The target is the transcriptional regulator MraZ from Mycoplasmatota.

Target sequence: MFIGEFHFNIDDKGRLFIPSDLRKDLGIEVVVARGIEACLYVYPLEAWKVIADKLSSLSFTKKNNREFSRLFLSGAYQKDIDTKGRINLDQLLIDYAHLHKECVIIGVGSRIEIWDKAEWQKYYLDRQSVIDTISEEIELDI

Starting minibinder sequence: SKKKEIKYIIDIILYNLRYIPRSRRARARVRARARRSGGSGEDEEEIYYYSEAIRNFIDENKRLIKELKKLV

Predicted complex (target, then binder):
């Protein structure tokens, strides 16, 4: 279970440090996928296999399922976390998420997400302003 | 408008403050954590990156306060 918000810089070679709090559950082998928003999703390899199997087995006859699965799976890359706790992000992934120097890593339950700091601040502040509406739609007793 | 810009700048400053240790005690706990870990390479790197993030939040807020002063 991944939770929290962490701030680290990507280096000149596209490597991003993953905090030890998150690495415990990620393992060494991970999958980096393009997110729905301008961000990156990172899954443990074994969790990814379950997701990929579910997507591959869902109905081919529904156009939206085919298109989503195609775009999501084709944009996913297996990567290793190195001995210093870093993931090397390809330029295509960096470009997709609009990553600059300062990055934000968040835990969202089953995965972590990597965001550009400015994109995350904008998203967070915008969504914070409507949180009451979102919480009512979820119908969750917290 | 100036009012919307001022609000946005204030919101960012407040967001950043969530990640800046406010007390000498909080900063001392970060240093004590590093010392208790025995100075292993992995722990030192994580503390280094955490300290860099705190500096970035502080520097950003200093810049934003200067921008805010120009608007008021």
């Amino acid at each position: 279970m991944f939770i929290g918000e962490f701030h680290f810089n990507i280096d000149d070679k596209g490597r991003l440090f993953i905090p030890s709090d998150l690495r415990k559950d990620l393992g060494i082998e991970v999958v980096v996928a393009r997110g729905i928003e301008a961000c990156l999703y990172v899954y443990p390899l074994e969790a990814w296999k379950v997701i990929a199997d579910k997507l591959s087995s869902l109905s081919f006859t529904k156009k939206n399922n085919r298109e989503f699965s195609r775009l999501f799976l084709s944009g996913a890359y297996q990567k290793d976390i190195d001995t210093k706790g870093r993931i090397n992000l390809d330029q295509l992934l960096i470009d997709y998420a609009h990553l600059h120097k300062e990055c934000v890593i968040i835990g969202v339950g089953s995965r972590i997400e990597i965001w550009d700091k400015a994109e995350w601040q904008k998203y967070y502040l915008d969504r914070q302003s409507v949180i009451d509406t979102i919480s009512e739609e979820i119908e969750l007793d917290i | 408008s100036k009012k919307k810009e001022i609000k946005y700048i204030i919101d960012i400053i407040l967001y950043n403050l969530r990640y800046i240790p406010r007390s000498r005690r909080a900063r001392a706990r970060v240093r004590a954590r590093a010392r208790r870990s025995g100075g292993s390479g992995e722990d030192e790197e994580e503390i280094y990156y955490y300290s860099e993030a705190i500096r970035n939040f502080i520097d950003e807020n200093k810049r934003l306060i200067k921008e805010l002063k120009k608007l008021v």

All structures and binding effects here come from computed models of the complex, not from measurements.

E42Y is worth a look, because it greatly improves predicted binding over the starting design. Glu42, on the binder's second helix, forms a salt bridge with target Arg23. Tyrosine gives up that charge pair but still lies against Arg23, and it also reaches Thr83 and Lys84 in a target loop. The broad ring probably covers this patch better. On the first helix, binder Arg29 gains a salt bridge to target Asp21, and binder Arg33 a hydrogen bond to target Ser20. This design becomes the running best.

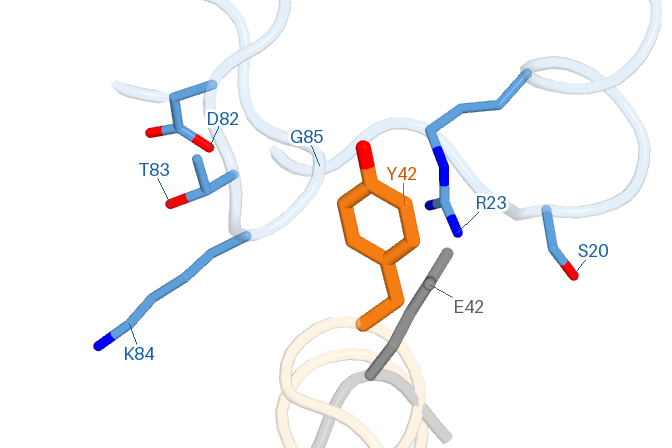
E42Y, with the old side chain in gray, the new one in orange, and target residues including Arg23, Thr83 and Lys84 in blue. Each close-up shows one of several predicted models, with close polar atoms joined by dashes; a bond that most other predictions lack is treated as absent in the text.

For binding to the target, the combination D11P, R18L, R29V and Y49F is predicted to be detrimental. Binder Phe49 keeps the tyrosine's contacts with target Phe8 and Phe17, but Val29 loses the salt bridge to target Asp21, and Leu18 gives up a faint contact with target Tyr124. Binder Pro11 only grazes target Leu125 and may distort the first helix. The cost can't be assigned to any one mutation.

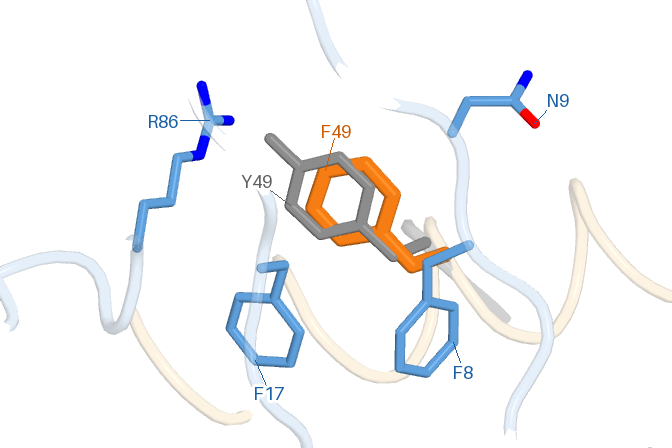
Y49F beside target Phe8, Asn9, Phe17 and Arg86.

The model says Y49Q leaves the interface about as strong as in the running best. Glutamine still rests on target Phe8 and Phe17, so this second-helix position apparently doesn't need a ring. Binder Glu45 loses its salt bridge to target Lys84, and binder Glu52 its contacts with target Asn9, at no evident cost. The running best is unchanged.

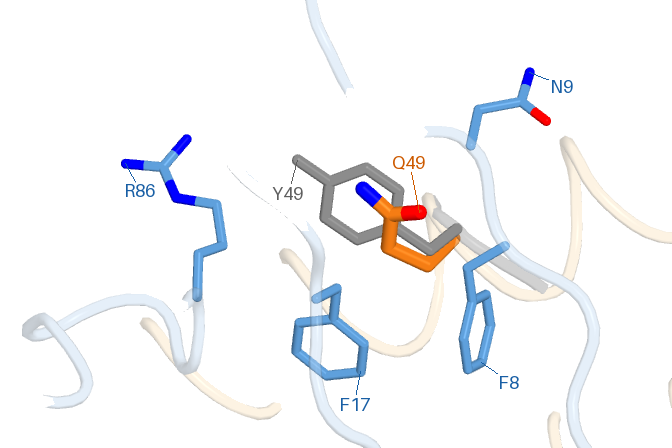
Y49Q with target Phe8, Asn9, Phe17 and Arg86.

The A53G variant, modelled in complex with the target, is seemingly no different as a binder. Alanine and glycine both just brush target His7 from the second helix, which suggests that the methyl group adds little. The mutation isn't kept.

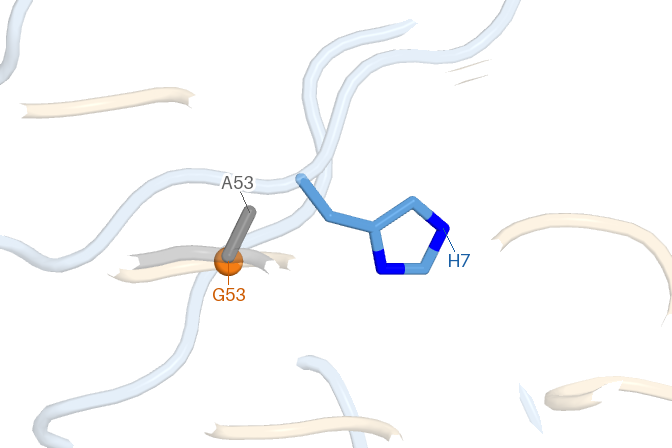
A53G next to target His7.

F57L likely makes the binder neither tighter nor looser than the running best, going by the prediction. Binder Phe57, on the second helix, leans on target His7, while leucine hardly reaches that residue or target Lys117. New contacts elsewhere, including binder Tyr19 against target His7, may compensate. Phenylalanine stays.

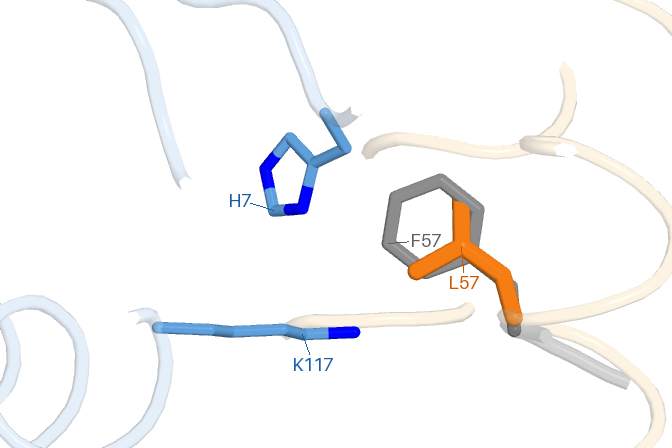
F57L near target His7 and Lys117.

Consider N16H, E45I, E46H and F57D together. Relative to the running best, predicted affinity is sharply lowered. The model can't place this binder reliably, so its new contacts are unknown. The mutations remove binder Glu45, which pairs with target Lys84, and binder Glu46, which bonds to target Ser20 and Arg23. They also replace the ring on target His7 with a charge and alter binder Asn16, a marginal contact. Losing both glutamates is a plausible cause, but this design doesn't isolate it.

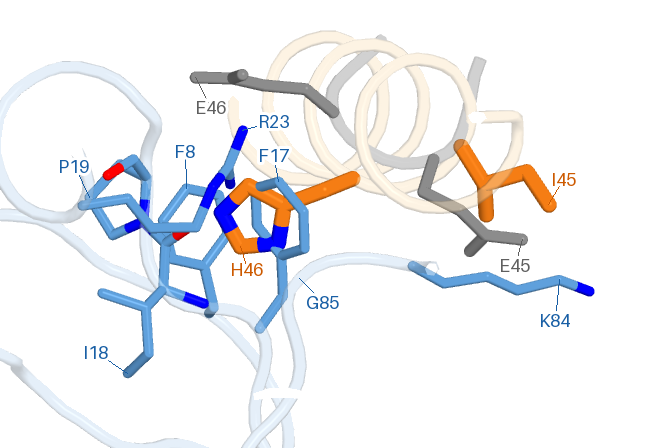
E46H and E45I laid onto the earlier design's pose, with target residues including Phe17, Arg23 and Lys84.

The set I12L, Y19I, P21A and Y49Q is worth a look, because it improves predicted binding. On the binder's first helix, Leu12 settles against target Gln121, which isoleucine only skimmed. Binder Ile19 trades the tyrosine's hydrogen bond and packing with target Glu5 for packing against target His7. Position 21 has no lasting contact either way, and binder Gln49 stays on target Phe8 and Phe17. Since Y49Q alone was neutral, a better fit along the first helix is a reasonable guess, though no single mutation can take the credit. All four join E42Y in the new running best.

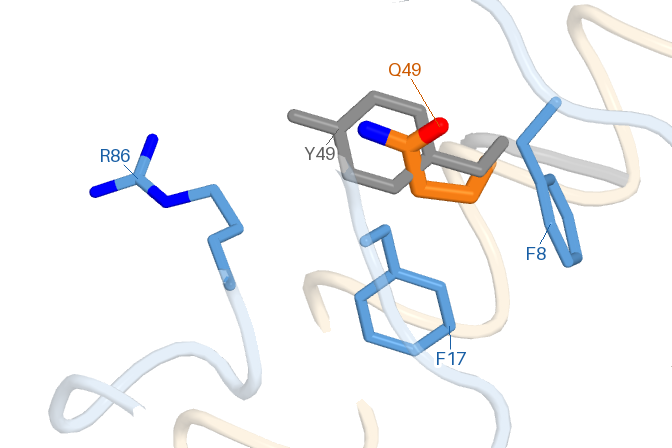
Y49Q alongside target Phe8, Phe17 and Arg86.

For binding to the target, S23H is computed to be neutral. Binder Ser23, on the first helix, has no stable partner, whereas histidine lies against target Phe6 and hydrogen bonds to the backbone of target His7. The contacts don't explain why this brings no gain, and serine stays.

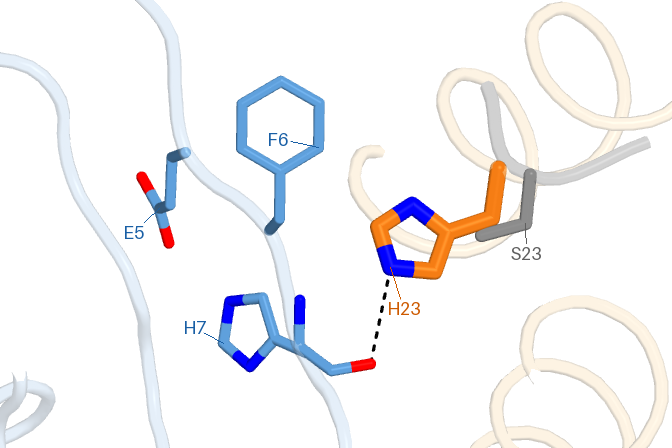
S23H with target Glu5, Phe6 and His7.

The model says E46N greatly weakens the interface. From the second helix, binder Glu46 hydrogen bonds to both the backbone and side chain of target Ser20, forms a salt bridge with target Arg23, and fits against target Phe17, Pro19 and Ser20. Asparagine keeps only the Phe17 contact and a hydrogen bond to Ser20. Shorter and uncharged, it presumably can't hold this network together, so it is dropped.

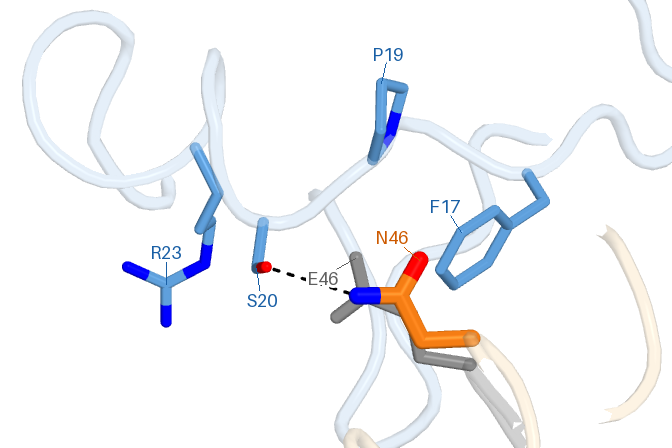
E46N among target Phe17, Pro19, Ser20 and Arg23.

The A53F variant, modelled in complex with the target, is seemingly a much weaker binder. Phenylalanine presses on target His7, which alanine scarcely reaches, so the contacts alone don't account for the loss. Given that glycine was tolerated, the likeliest reading is that there is too little room for a ring.

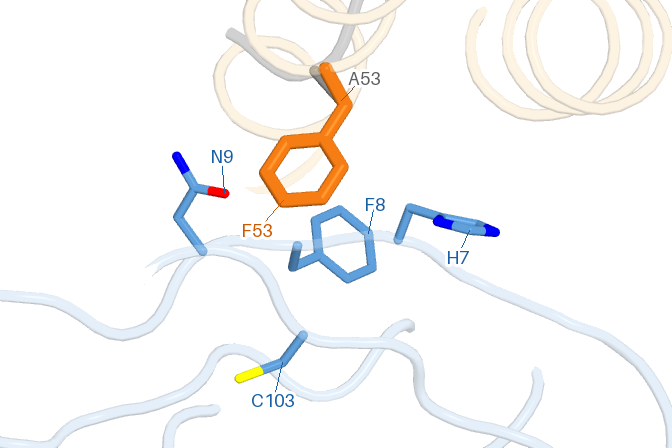
A53F beside target His7, Phe8, Asn9 and Cys103.

E45R is expected to make the binder looser than the running best. Both side chains reach from the second helix to target Phe17 and Lys84, but arginine puts a positive charge next to that lysine. Repulsion is the probable cause, and binder Tyr42 also loses its contact with target Thr83.

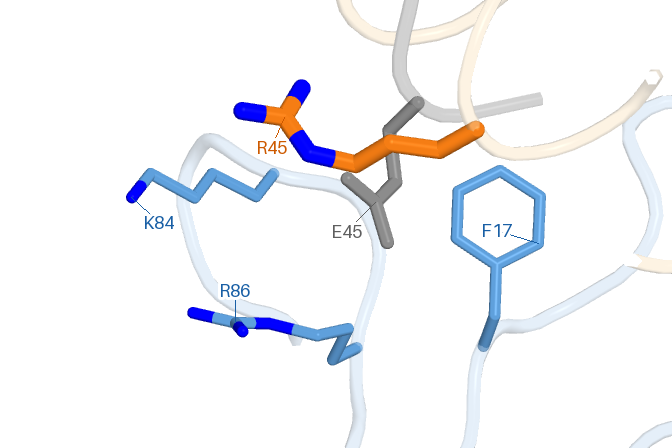
E45R near target Phe17, Lys84 and Arg86.

Consider I19Q, R22H, Y42H and F57H. Relative to the running best, modelled affinity is lowered. Binder Gln19 and His57 both add hydrogen bonds to target His7, and His57 another to target Lys117, while position 22 remains peripheral. Binder His42 bonds to the backbone of target Thr83 but loses the tyrosine's packing with target Arg23 and Gly85. The extra polar bonds may not repay the lost packing, although the four effects can't be separated.

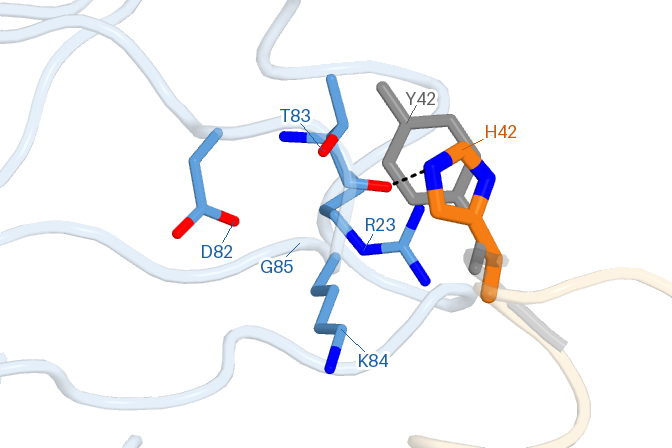
Y42H with target Arg23 and the loop from Asp82 to Gly85.

I19E is worth a look, because it impairs predicted binding. Isoleucine's contact with target His7 disappears, and the new carboxylate sits near target Glu5, where the like charges probably repel. Binder Phe57 also slips off target Lys117. Isoleucine stays.

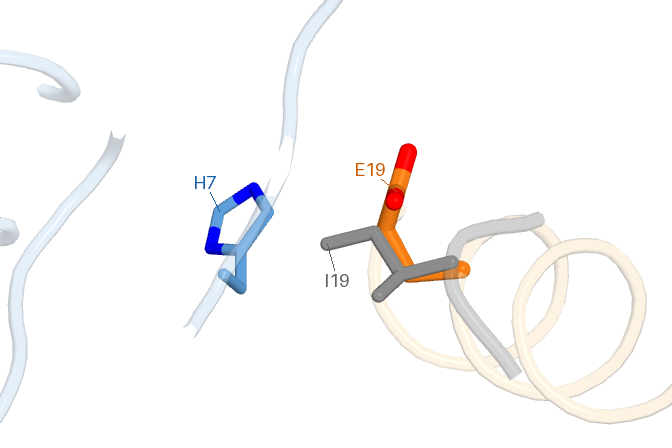
I19E next to target His7.

For binding to the target, I19Y, R29H, F57N and E60Q together are predicted to be neutral. Binder Tyr19 regains its hydrogen bond to target Glu5 while touching target His7, and binder His29 loses the salt bridge to target Asp21. Binder Asn57 swaps packing for hydrogen bonds to target His7 and Lys117. Binder Gln60 replaces a salt bridge to that lysine with hydrogen bonds to it and target Gln121, and removes a negative charge near target Glu102. Gains and losses may cancel, and the running best stands.

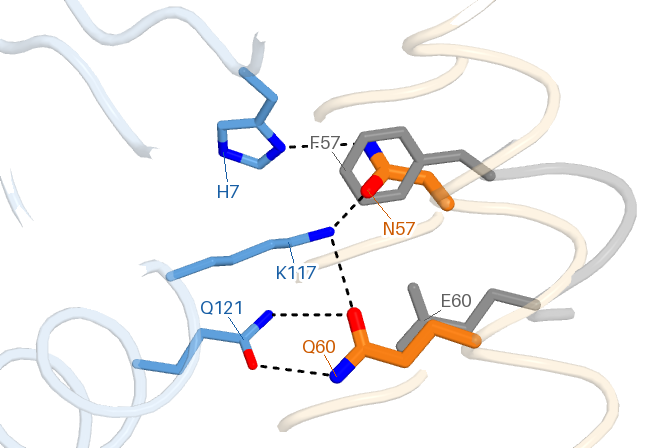
F57N and E60Q with target His7, Lys117 and Gln121.

The model says Y8V, R22M, E46I and F57L together weaken the interface severely. Binder Ile46 lies against target Phe8 and Phe17 but can't make glutamate's polar bonds to target Ser20 and Arg23. Binder Val8 draws back from target Leu125, binder Leu57 draws back from target His7 and Lys117, and position 22 stays marginal. The E46N result makes position 46 the leading suspect, though the others may contribute.

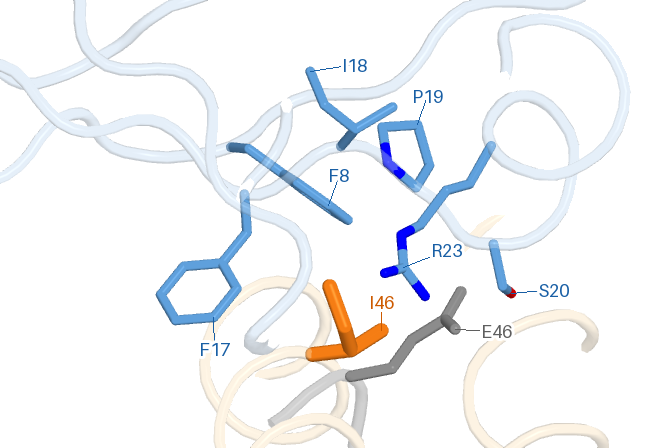
E46I among target residues including Phe8, Phe17, Ser20 and Arg23.

The variant with Y15R, G41L, E45D and A53S, modelled in complex with the target, is seemingly a far weaker binder. On the first helix, binder Tyr15 hydrogen bonds to target Glu5 and His7 and rests on the latter. Arginine pairs with Glu5 and meets target Tyr124, but leaves His7. The shorter binder Asp45 no longer reaches target Lys84, binder Leu41 finds no stable partner, and binder Ser53 gains a bond to the backbone of target His7. The losses at positions 15 and 45 could explain the result, but neither is tested alone.

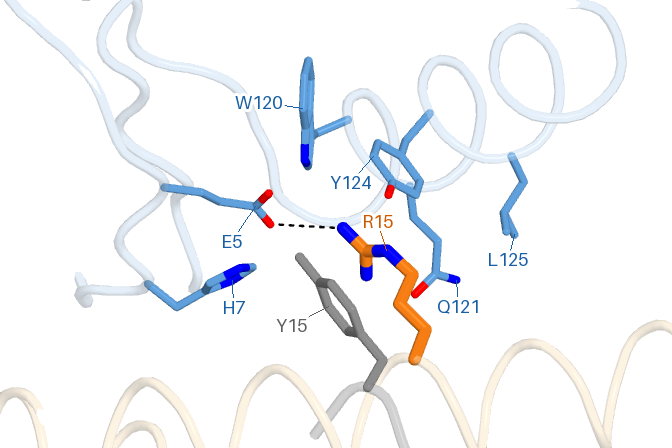
Y15R with target residues including Glu5, His7 and Tyr124.

The best design overall carries I12L, Y19I, P21A, E42Y and Y49Q. It is predicted to bind far better than the starting design, with a confidently modelled interface.

Final sequence: SKKKEIKYIIDLILYNLRIIARSRRARARVRARARRSGGSGYDEEEIYQYSEAIRNFIDENKRLIKELKKLV

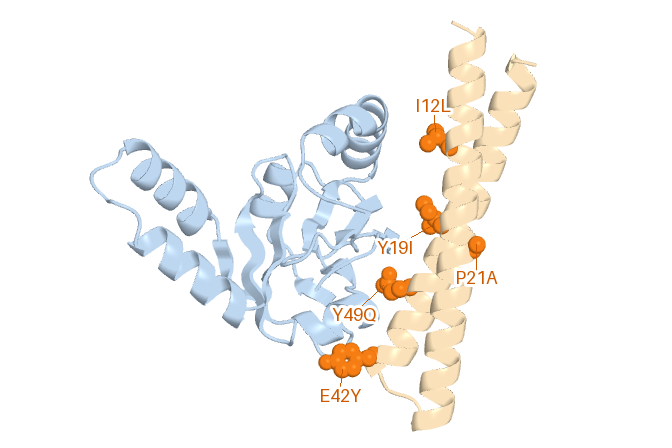
The whole final complex, with the target in pale blue, the binder in pale orange, and side chains that differ from the start as orange spheres.

Against MraZ, the predictions most clearly favor two residues on the binder's second helix: tyrosine at 42, spanning target Arg23 and the loop from Thr83 to Gly85, and glutamate at 46, bonding to target Ser20 and Arg23. Position 53 does best when small. Position 49 can meet target Phe8 and Phe17 with either tyrosine or glutamine, and position 57 tolerates leucine. On the first helix, the favored arrangement has Leu12 against target Gln121, with Tyr15 and Ile19 on target His7, although that evidence comes mostly from combined mutations.

The predictions argue against replacing binder Glu46, putting a bulky ring at 53, or placing like charges together, whether positive at 45 beside target Lys84 or negative at 19 beside target Glu5. An added hydrogen bond alone is no assurance of tighter predicted binding.